Mutating a minibinder against ribosomal RNA large subunit methyltransferase E

How does a small protein grip a surface made largely of polar loops, where lysines and arginines sit beside acids and scattered hydrophobic side chains? Every charge it buries gives up water and needs a partner in return. That is the problem at this site on ribosomal RNA large subunit methyltransferase E from Francisella tularensis subsp. holarctica.

The target sequence is: MSKGSSTKKWLHEHTSDYYVIQANKLGYRSRASFKILEIQDKYQLFKPNMFVVDLGASPGGWSEQVIKYIGKNGKLIALDLLEMAPIAGVEFIQGDFSSDETYQKLNTLVNNQKIDCVISDMAPNLSGNKTSDQAKSIYLLELALDFANTNLNKNGSFVAKVFQGQGSDEYLKLVRESFNKVIQFKPKSSRAKSREFYVIATEFKG

The starting minibinder, 86 residues long, is: RRRKYLRITRENAGGNGYKLAVLEGTVEQINDEVIENVLEYWDGDVIVVKIKASEYSEEFLEKLKKHSKEDDINIALVLYEDEEEQ

Computed backbone of the complex, before any changes:
Amino acid sequence: MSKGSSTKKWLHEHTSDYYVIQANKLGYRSRASFKILEIQDKYQLFKPNMFVVDLGASPGGWSEQVIKYIGKNGKLIALDLLEMAPIAGVEFIQGDFSSDETYQKLNTLVNNQKIDCVISDMAPNLSGNKTSDQAKSIYLLELALDFANTNLNKNGSFVAKVFQGQGSDEYLKLVRESFNKVIQFKPKSSRAKSREFYVIATEFKG
Amino acid sequence: RRRKYLRITRENAGGNGYKLAVLEGTVEQINDEVIENVLEYWDGDVIVVKIKASEYSEEFLEKLKKHSKEDDINIALVLYEDEEEQ
């Protein structure tokens, strides 16, 4: 009756997330694709020939959709700590956005070109501590906004995932200082328990 | 006897990549509050729970099933053996 072998066991509930099912059916990389599709449907942010930077891109659910709207003459740079399977037309940097090394690699690829849209679906590494995780999320948001402030074209756009909580209202105030129009949007494809919403900031003041 | 720290990591799986939140720790550490906190700050595809096989119980499995149903999230349970302890 002895065993000495490793054993792995998967449990899959019969009730699957609707958006996971739809992503599989459509061949999308993740349910996150539906979030950016909802944003695009409502706000029409992505247009042909745009230069876009996708922060927190892996596994590529946003990048694979955005590349379709900006087309072959557009430019898309994706960055994530985790690896991402290649997407045709997308330049990828694997690294920690908060590290100087990764930030410099990103700036090299940007090569002093002005960006039309910065999108960020970054989340902190979870510790299980709400206060620490919230603080880390706000820090990442501040870095993303700083990158956008430095690199966006006038009238450019910024989209970022924000977790409702301590510091989020102050963050939105900072965003309004840089953009003429700032909207908060909760996608239908976000789970109800998630604290996430998206800030959609347009008309960068330059 | 190593520090029994709960470990939460994000991973991708498969060719088209599911977004995973991997929770590794003891049954006591992977409690309802931790699972709910993950759901508040993460909105991916699958929660993967990794525990030692010796800690498995049907009570723990039923807790995971309850979360999976109530929160409409796929939860996978992975059991591993103590063979790699040394």

All structures and binding changes here are computed, and none has been checked by measurement. Each step is compared with the parent sequence, meaning the best design so far, and mutations always refer to the binder.

Step 1 is E40Q, in the first helix, where the glutamate forms salt bridges with target K130 and R195. Placed in the parent sequence, it leaves predicted binding where it was. Glutamine keeps the backbone hydrogen bond to R195 and adds one from its side chain, which may offset the lost charge pairs.

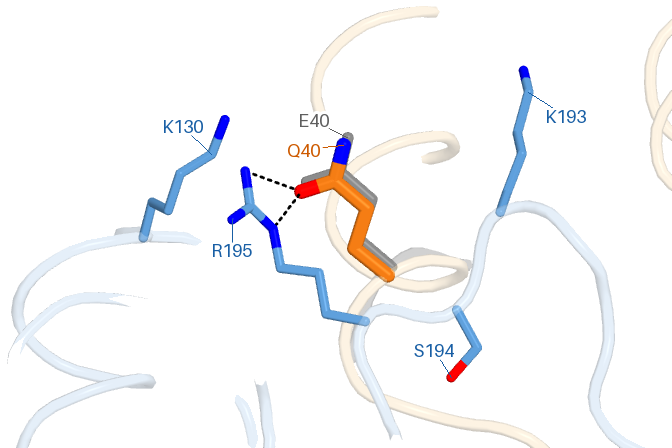
E40Q, with the old side chain gray, the new one orange, and target K130, K193, S194 and R195 blue. Throughout, dashed lines are the polar contacts of just the one model drawn; a bond that most other predictions lack is treated as absent in the text.

Step 2, D72N, neutralizes a loop aspartate lying near target D17. The variant is predicted to be neither stronger nor weaker. Asparagine rests against D17 and its backbone bonds to target R191, so any repulsion relieved seems minor.

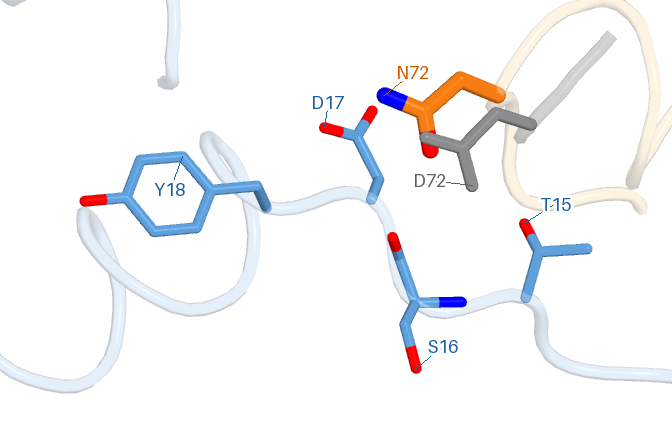
D72N beside target T15, S16, D17 and Y18.

Step 3 is A21L, at a second-strand alanine with no consistent target contact. Predicted binding improves, and the mutation is kept. Leucine only grazes target L126, while binder Y41 gains contact with that residue and binder V38 loses it. Better hydrophobic packing around L126 is a plausible reason.

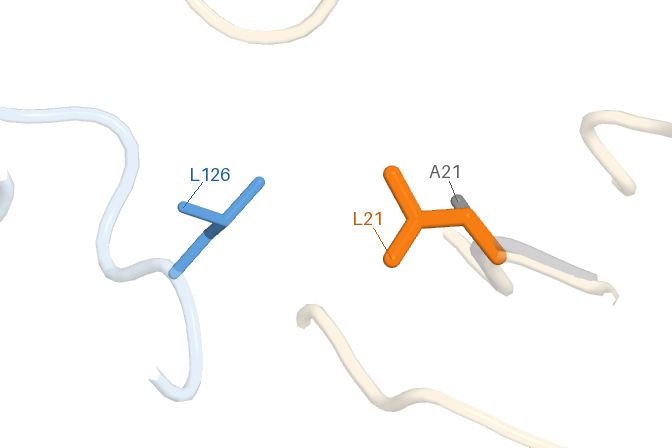
A21L with target L126.

Step 4 tries D72N in the new parent sequence, where the aspartate sits near target D17 and its backbone bonds to target R191. Given this mutation, the binder will likely bind no differently. Asparagine adds hydrogen bonds to target S16 and the D17 backbone, perhaps merely replacing bonds to water.

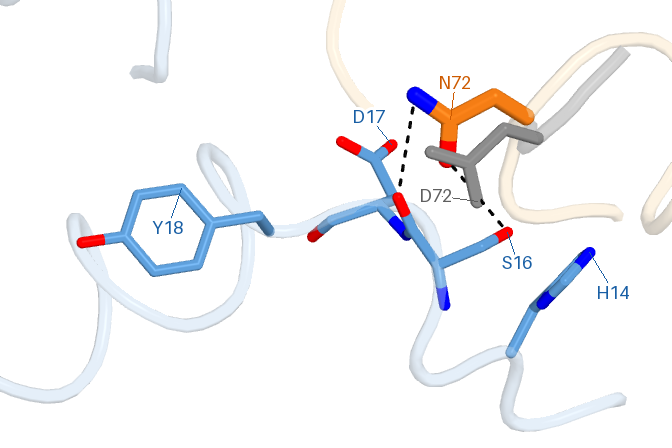
D72N with target H14, S16, D17 and Y18.

Step 5, L79K, replaces a fourth-strand leucine that lies against target L11. It does not shift computed binding. Lysine touches target K9 and H12 instead, apparently an even trade.

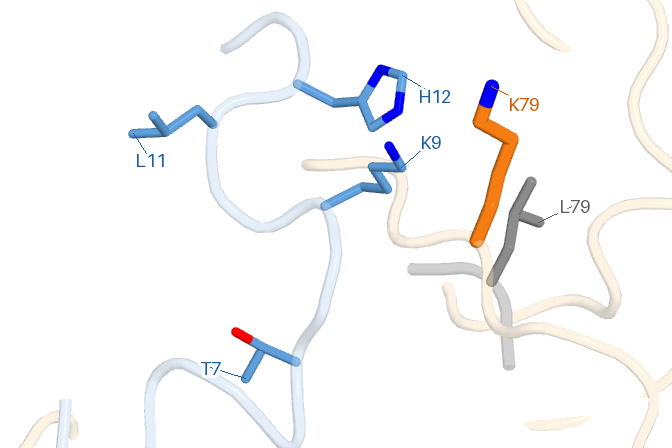
L79K among target T7, K9, L11 and H12.

Step 6 combines W42F, S57T, D72N and L79K. In the binder's loops, W42 brushes target L126, S57 has no regular partner and D72 neighbors target D17, while strand residue L79 contacts target L11. This variant is the stronger binder in the prediction, and all four mutations carry forward.

Binder K79 now makes a salt bridge and a backbone hydrogen bond with target D17. N72 bonds to target N24, the F42 backbone bonds to target R191, and T57 stays out of contact. Offering D17 a base in place of an acid makes chemical sense, but D72N and L79K were each neutral alone, so no single mutation earns the credit.

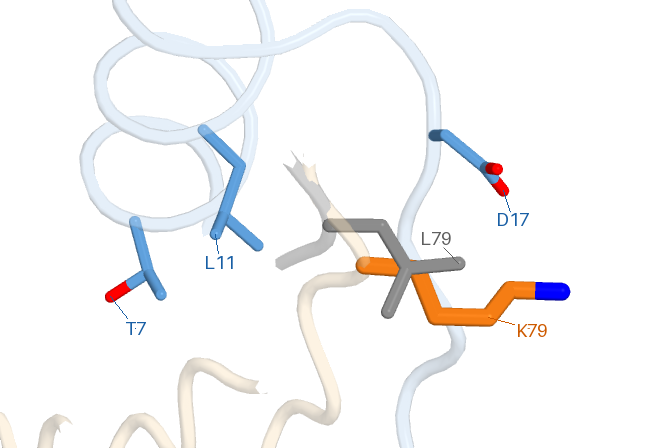
L79K with target T7, L11 and D17.

Step 7 brings I8M, D43R, D71Q and N74V. Binder I8 lies against target L126 and S127, D71 pairs with target K193, and N74 bonds to the target backbone at A23 and N24. Loop residue D43 bridges target R31, K35 and R191. Predicted binding suffers badly. No reliable bound arrangement emerges, so new contacts cannot be read. Arginine facing that basic cluster is the obvious suspect, though the other mutations may contribute.

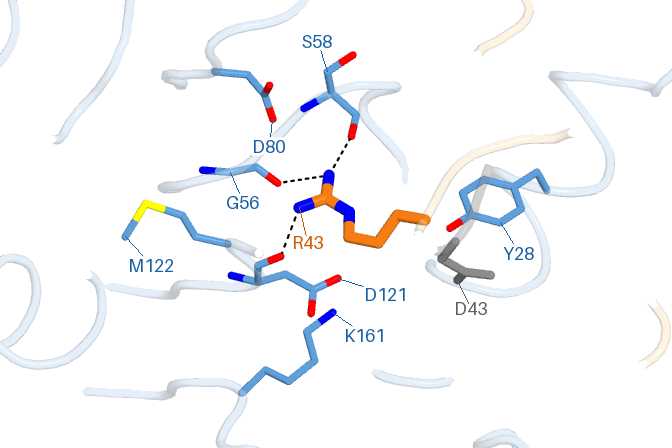
D43R, with the old binder overlaid on the new pose, near target Y28, S58, D80, D121 and K161.

Step 8 is Y5S, at a loop tyrosine with no lasting target contact. With it, the modelled binder probably binds worse. Serine makes no contact either, but the binder shifts and its D71 loses the salt bridge to target K193. Local contacts do not explain this.

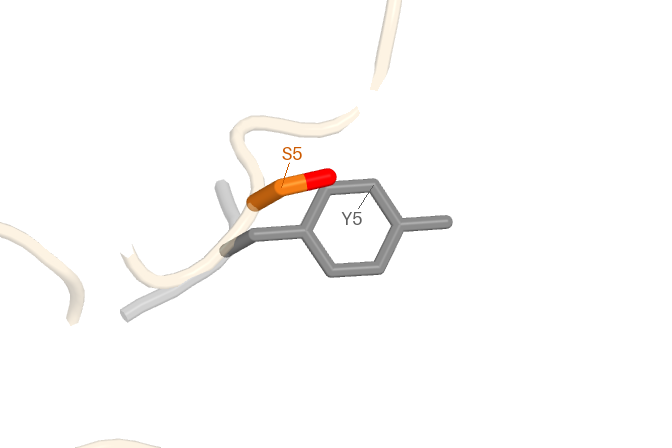
Y5S, with no target residue near enough to draw.

Step 9 combines Y41N, D43T, S68A and K79I. Helical Y41 nestles among target L126, K130, F163 and R195 and bonds to target Q134. D43 holds the basic cluster, S68 touches target I21, and K79 pairs with target D17. The set shifts predicted binding sharply for the worse, leaving no trustworthy model of the complex. Lost salt bridges and lost packing could both matter. As in step 7, D43 is implicated without being isolated.

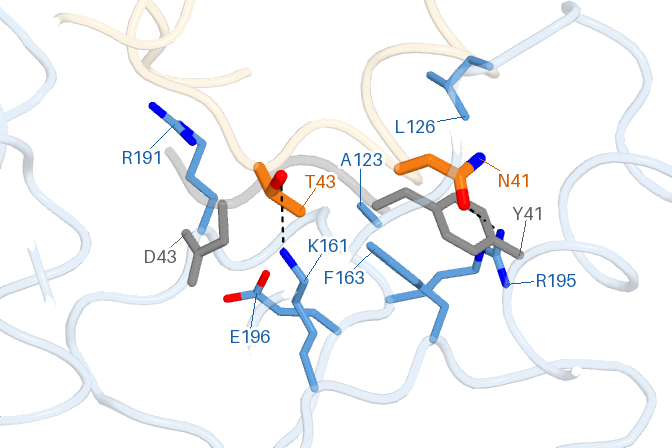
D43T and Y41N with target L126, F163, R191, R195 and E196.

Step 10 is L20V, E36I, D45E and L77I. Binder L20 contacts target W10, E36 skims target K193, D45 bonds to target S30 and R31, and L77 pairs backbones with target Y19. The variant is computed to be about as strong as the parent sequence. E45 preserves the aspartate's hydrogen bonds, while V20 lets go of the target and I77 finds target L11, changes that may cancel.

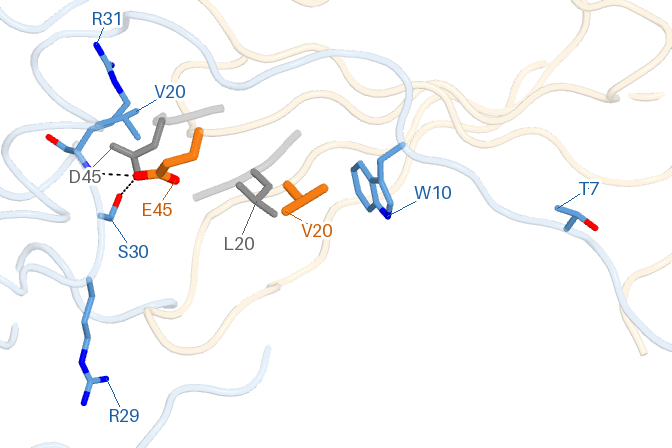
D45E and L20V with target W10, V20, S30 and R31.

Step 11 returns to E40Q, with the glutamate again bridging target K130 and R195. Predicted binding is unaffected. Glutamine holds R195 as in step 1, suggesting that the charge is dispensable here.

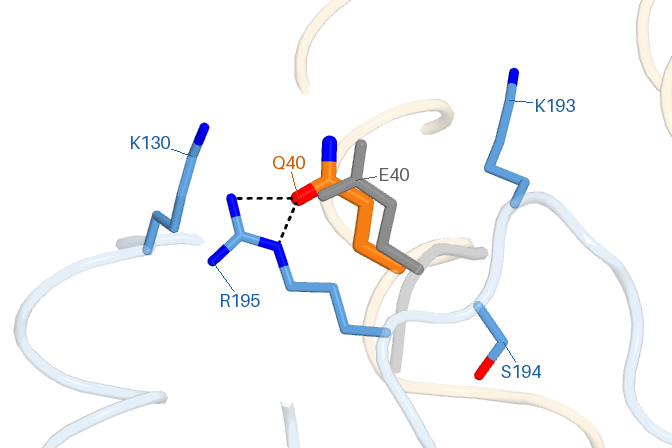
E40Q beside target K130, K193, S194 and R195.

Step 12 combines L21F, N74M, L77I and V78Y. The old residues touch, respectively, target L126, the Q22 to N24 stretch, Y19 and T15. Given these mutations, the binder is expected to bind worse. F21 still reaches L126, but M74 moves to target T15, and I77 and Y78 pair backbones with target L11 and W10. Binder D43 also loses its bridge to target R31, so the rearrangement may cost more than it gains.

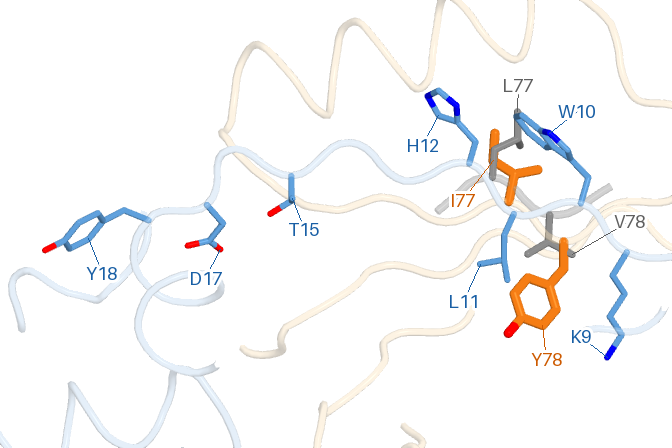
L77I and V78Y with target K9, W10, L11, H12 and T15.

Step 13 is G17V, N37T, A76M and V78W. Loop residue G17 grazes target S30 and P59, helical N37 bonds to the target's G128 backbone, and A76 and V78 touch target L11 and T15. Together they leave modelled binding about where it was. T37 stays against G128 without the hydrogen bond, and M76 and W78 settle around target K8. The extra bulk seems only to exchange contacts.

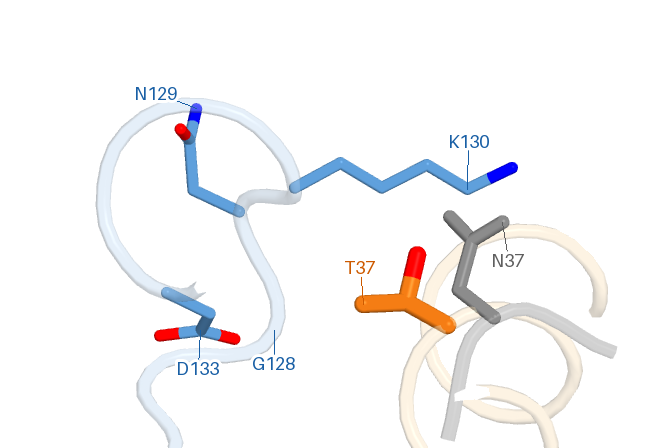
N37T with target G128, N129, K130 and D133.

Step 14, V46H, replaces a third-strand valine resting on target L26. This variant is predicted to be the weaker binder. Histidine bonds to the target's V20 backbone and touches its A23 and Y28, but binder L21 loses target L126 and binder D43 loses its bridge to target R31. Accommodating a larger, polar ring may pull the binder away from better contacts.

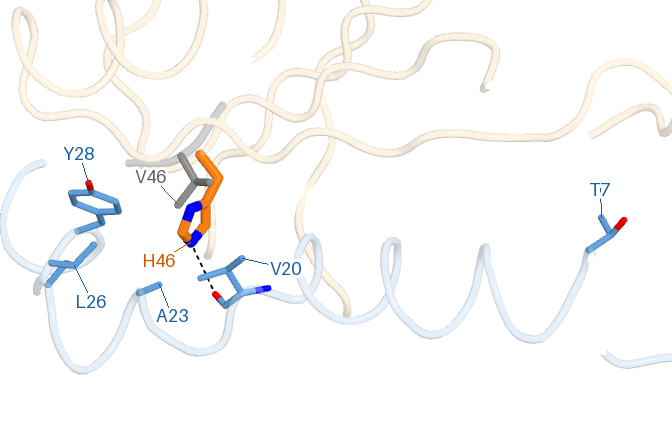
V46H among target V20, A23, L26 and Y28.

Step 15 is Y41L, removing the ring that sits among target L126, K130, F163 and R195 and the hydrogen bond to target Q134. Computed binding is essentially unchanged. Leucine still contacts L126 and F163 and adds target D133, so hydrophobic packing may be enough here.

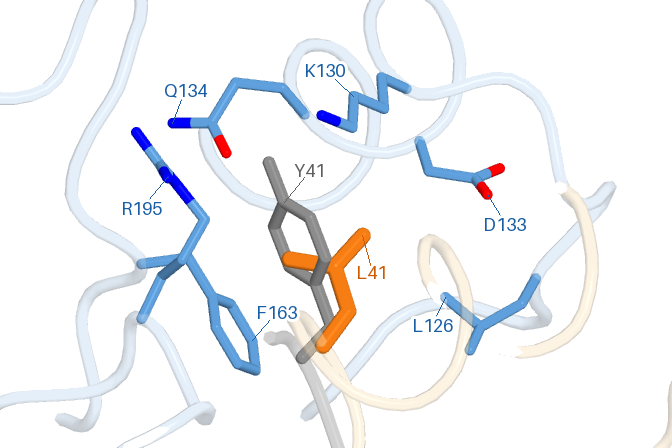
Y41L with target L126, K130, D133, Q134, F163 and R195.

Step 16 combines A13L, G17S, L21E and K79R. Binder A13 contacts target S6, G17 brushes target S30 and P59, L21 lies on target L126, and K79 pairs with target D17. With these mutations, weaker binding is expected. L13 loses contact, S17 meets P59, E21 hardly reaches L126, and R79 lands beside the like-charged target K8. Binder D43 also loses its bridges to target R31 and K35. Poorly placed charges are a reasonable explanation, but the blame cannot be divided.

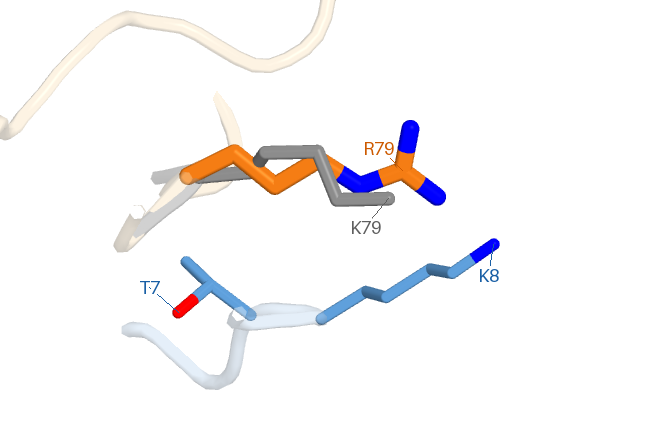
K79R, with the old binder overlaid on the new pose, beside target T7 and K8.

Step 17, K19D, reverses the charge of a second-strand lysine that touches target P59 and forms a salt bridge with target D121. It shifts predicted binding favorably and is kept. Aspartate only skims target S30 and P59, but the binder moves, its R10 bonding to the target's S58 backbone and its E36 pairing with target K193. Less positive charge may suit this largely basic site, although the aspartate's own contacts do not explain the gain.

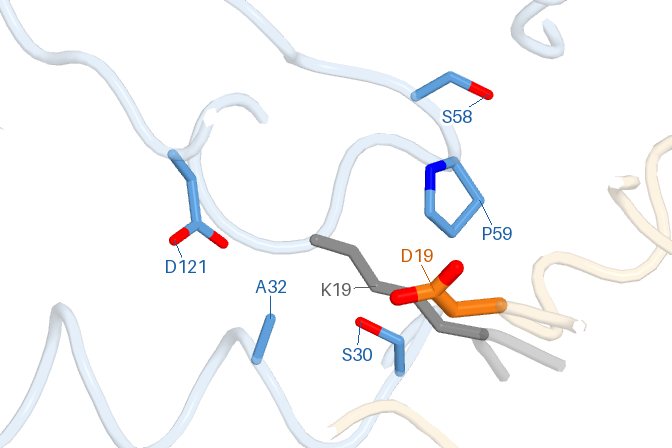
K19D with target S30, A32, S58, P59 and D121.

The best design therefore carries K19D, A21L, W42F, S57T, D72N and L79K. It is predicted to bind far better than the starting design, with moderate confidence in the modelled interface.

Its sequence is: RRRKYLRITRENAGGNGYDLLVLEGTVEQINDEVIENVLEYFDGDVIVVKIKASEYTEEFLEKLKKHSKEDNINIALVKYEDEEEQ

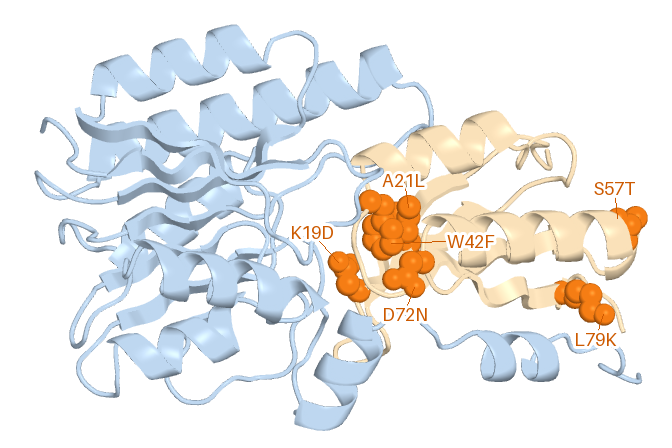
The whole final complex, with the target pale blue, the binder pale orange, and side chains that differ from the start as orange spheres.

So what does this target want? The predictions favor an aspartate at binder position 43, facing target R31, K35 and R191. Both large losses replaced it, though always alongside other mutations, and several smaller losses disturbed its salt bridges. Nearby, binder E36 and D71 pair with target K193, position 45 appears to accept either acid, and position 40 takes glutamate or glutamine.

They also favor hydrophobic cover for target L126 and F163, supplied by binder I8, leucine over alanine at 21, and tyrosine or leucine at 41. Aspartate is preferred to lysine at 19, while F42, T57, N72 and K79 are supported only as a group. The predictions argue against histidine at 46, probably against serine at 5, and, from combined mutations only, against an acid at 21. New contacts with the target's N-terminal segment change from model to model, so avoid pursuing them at the expense of the basic cluster or the hydrophobic patch.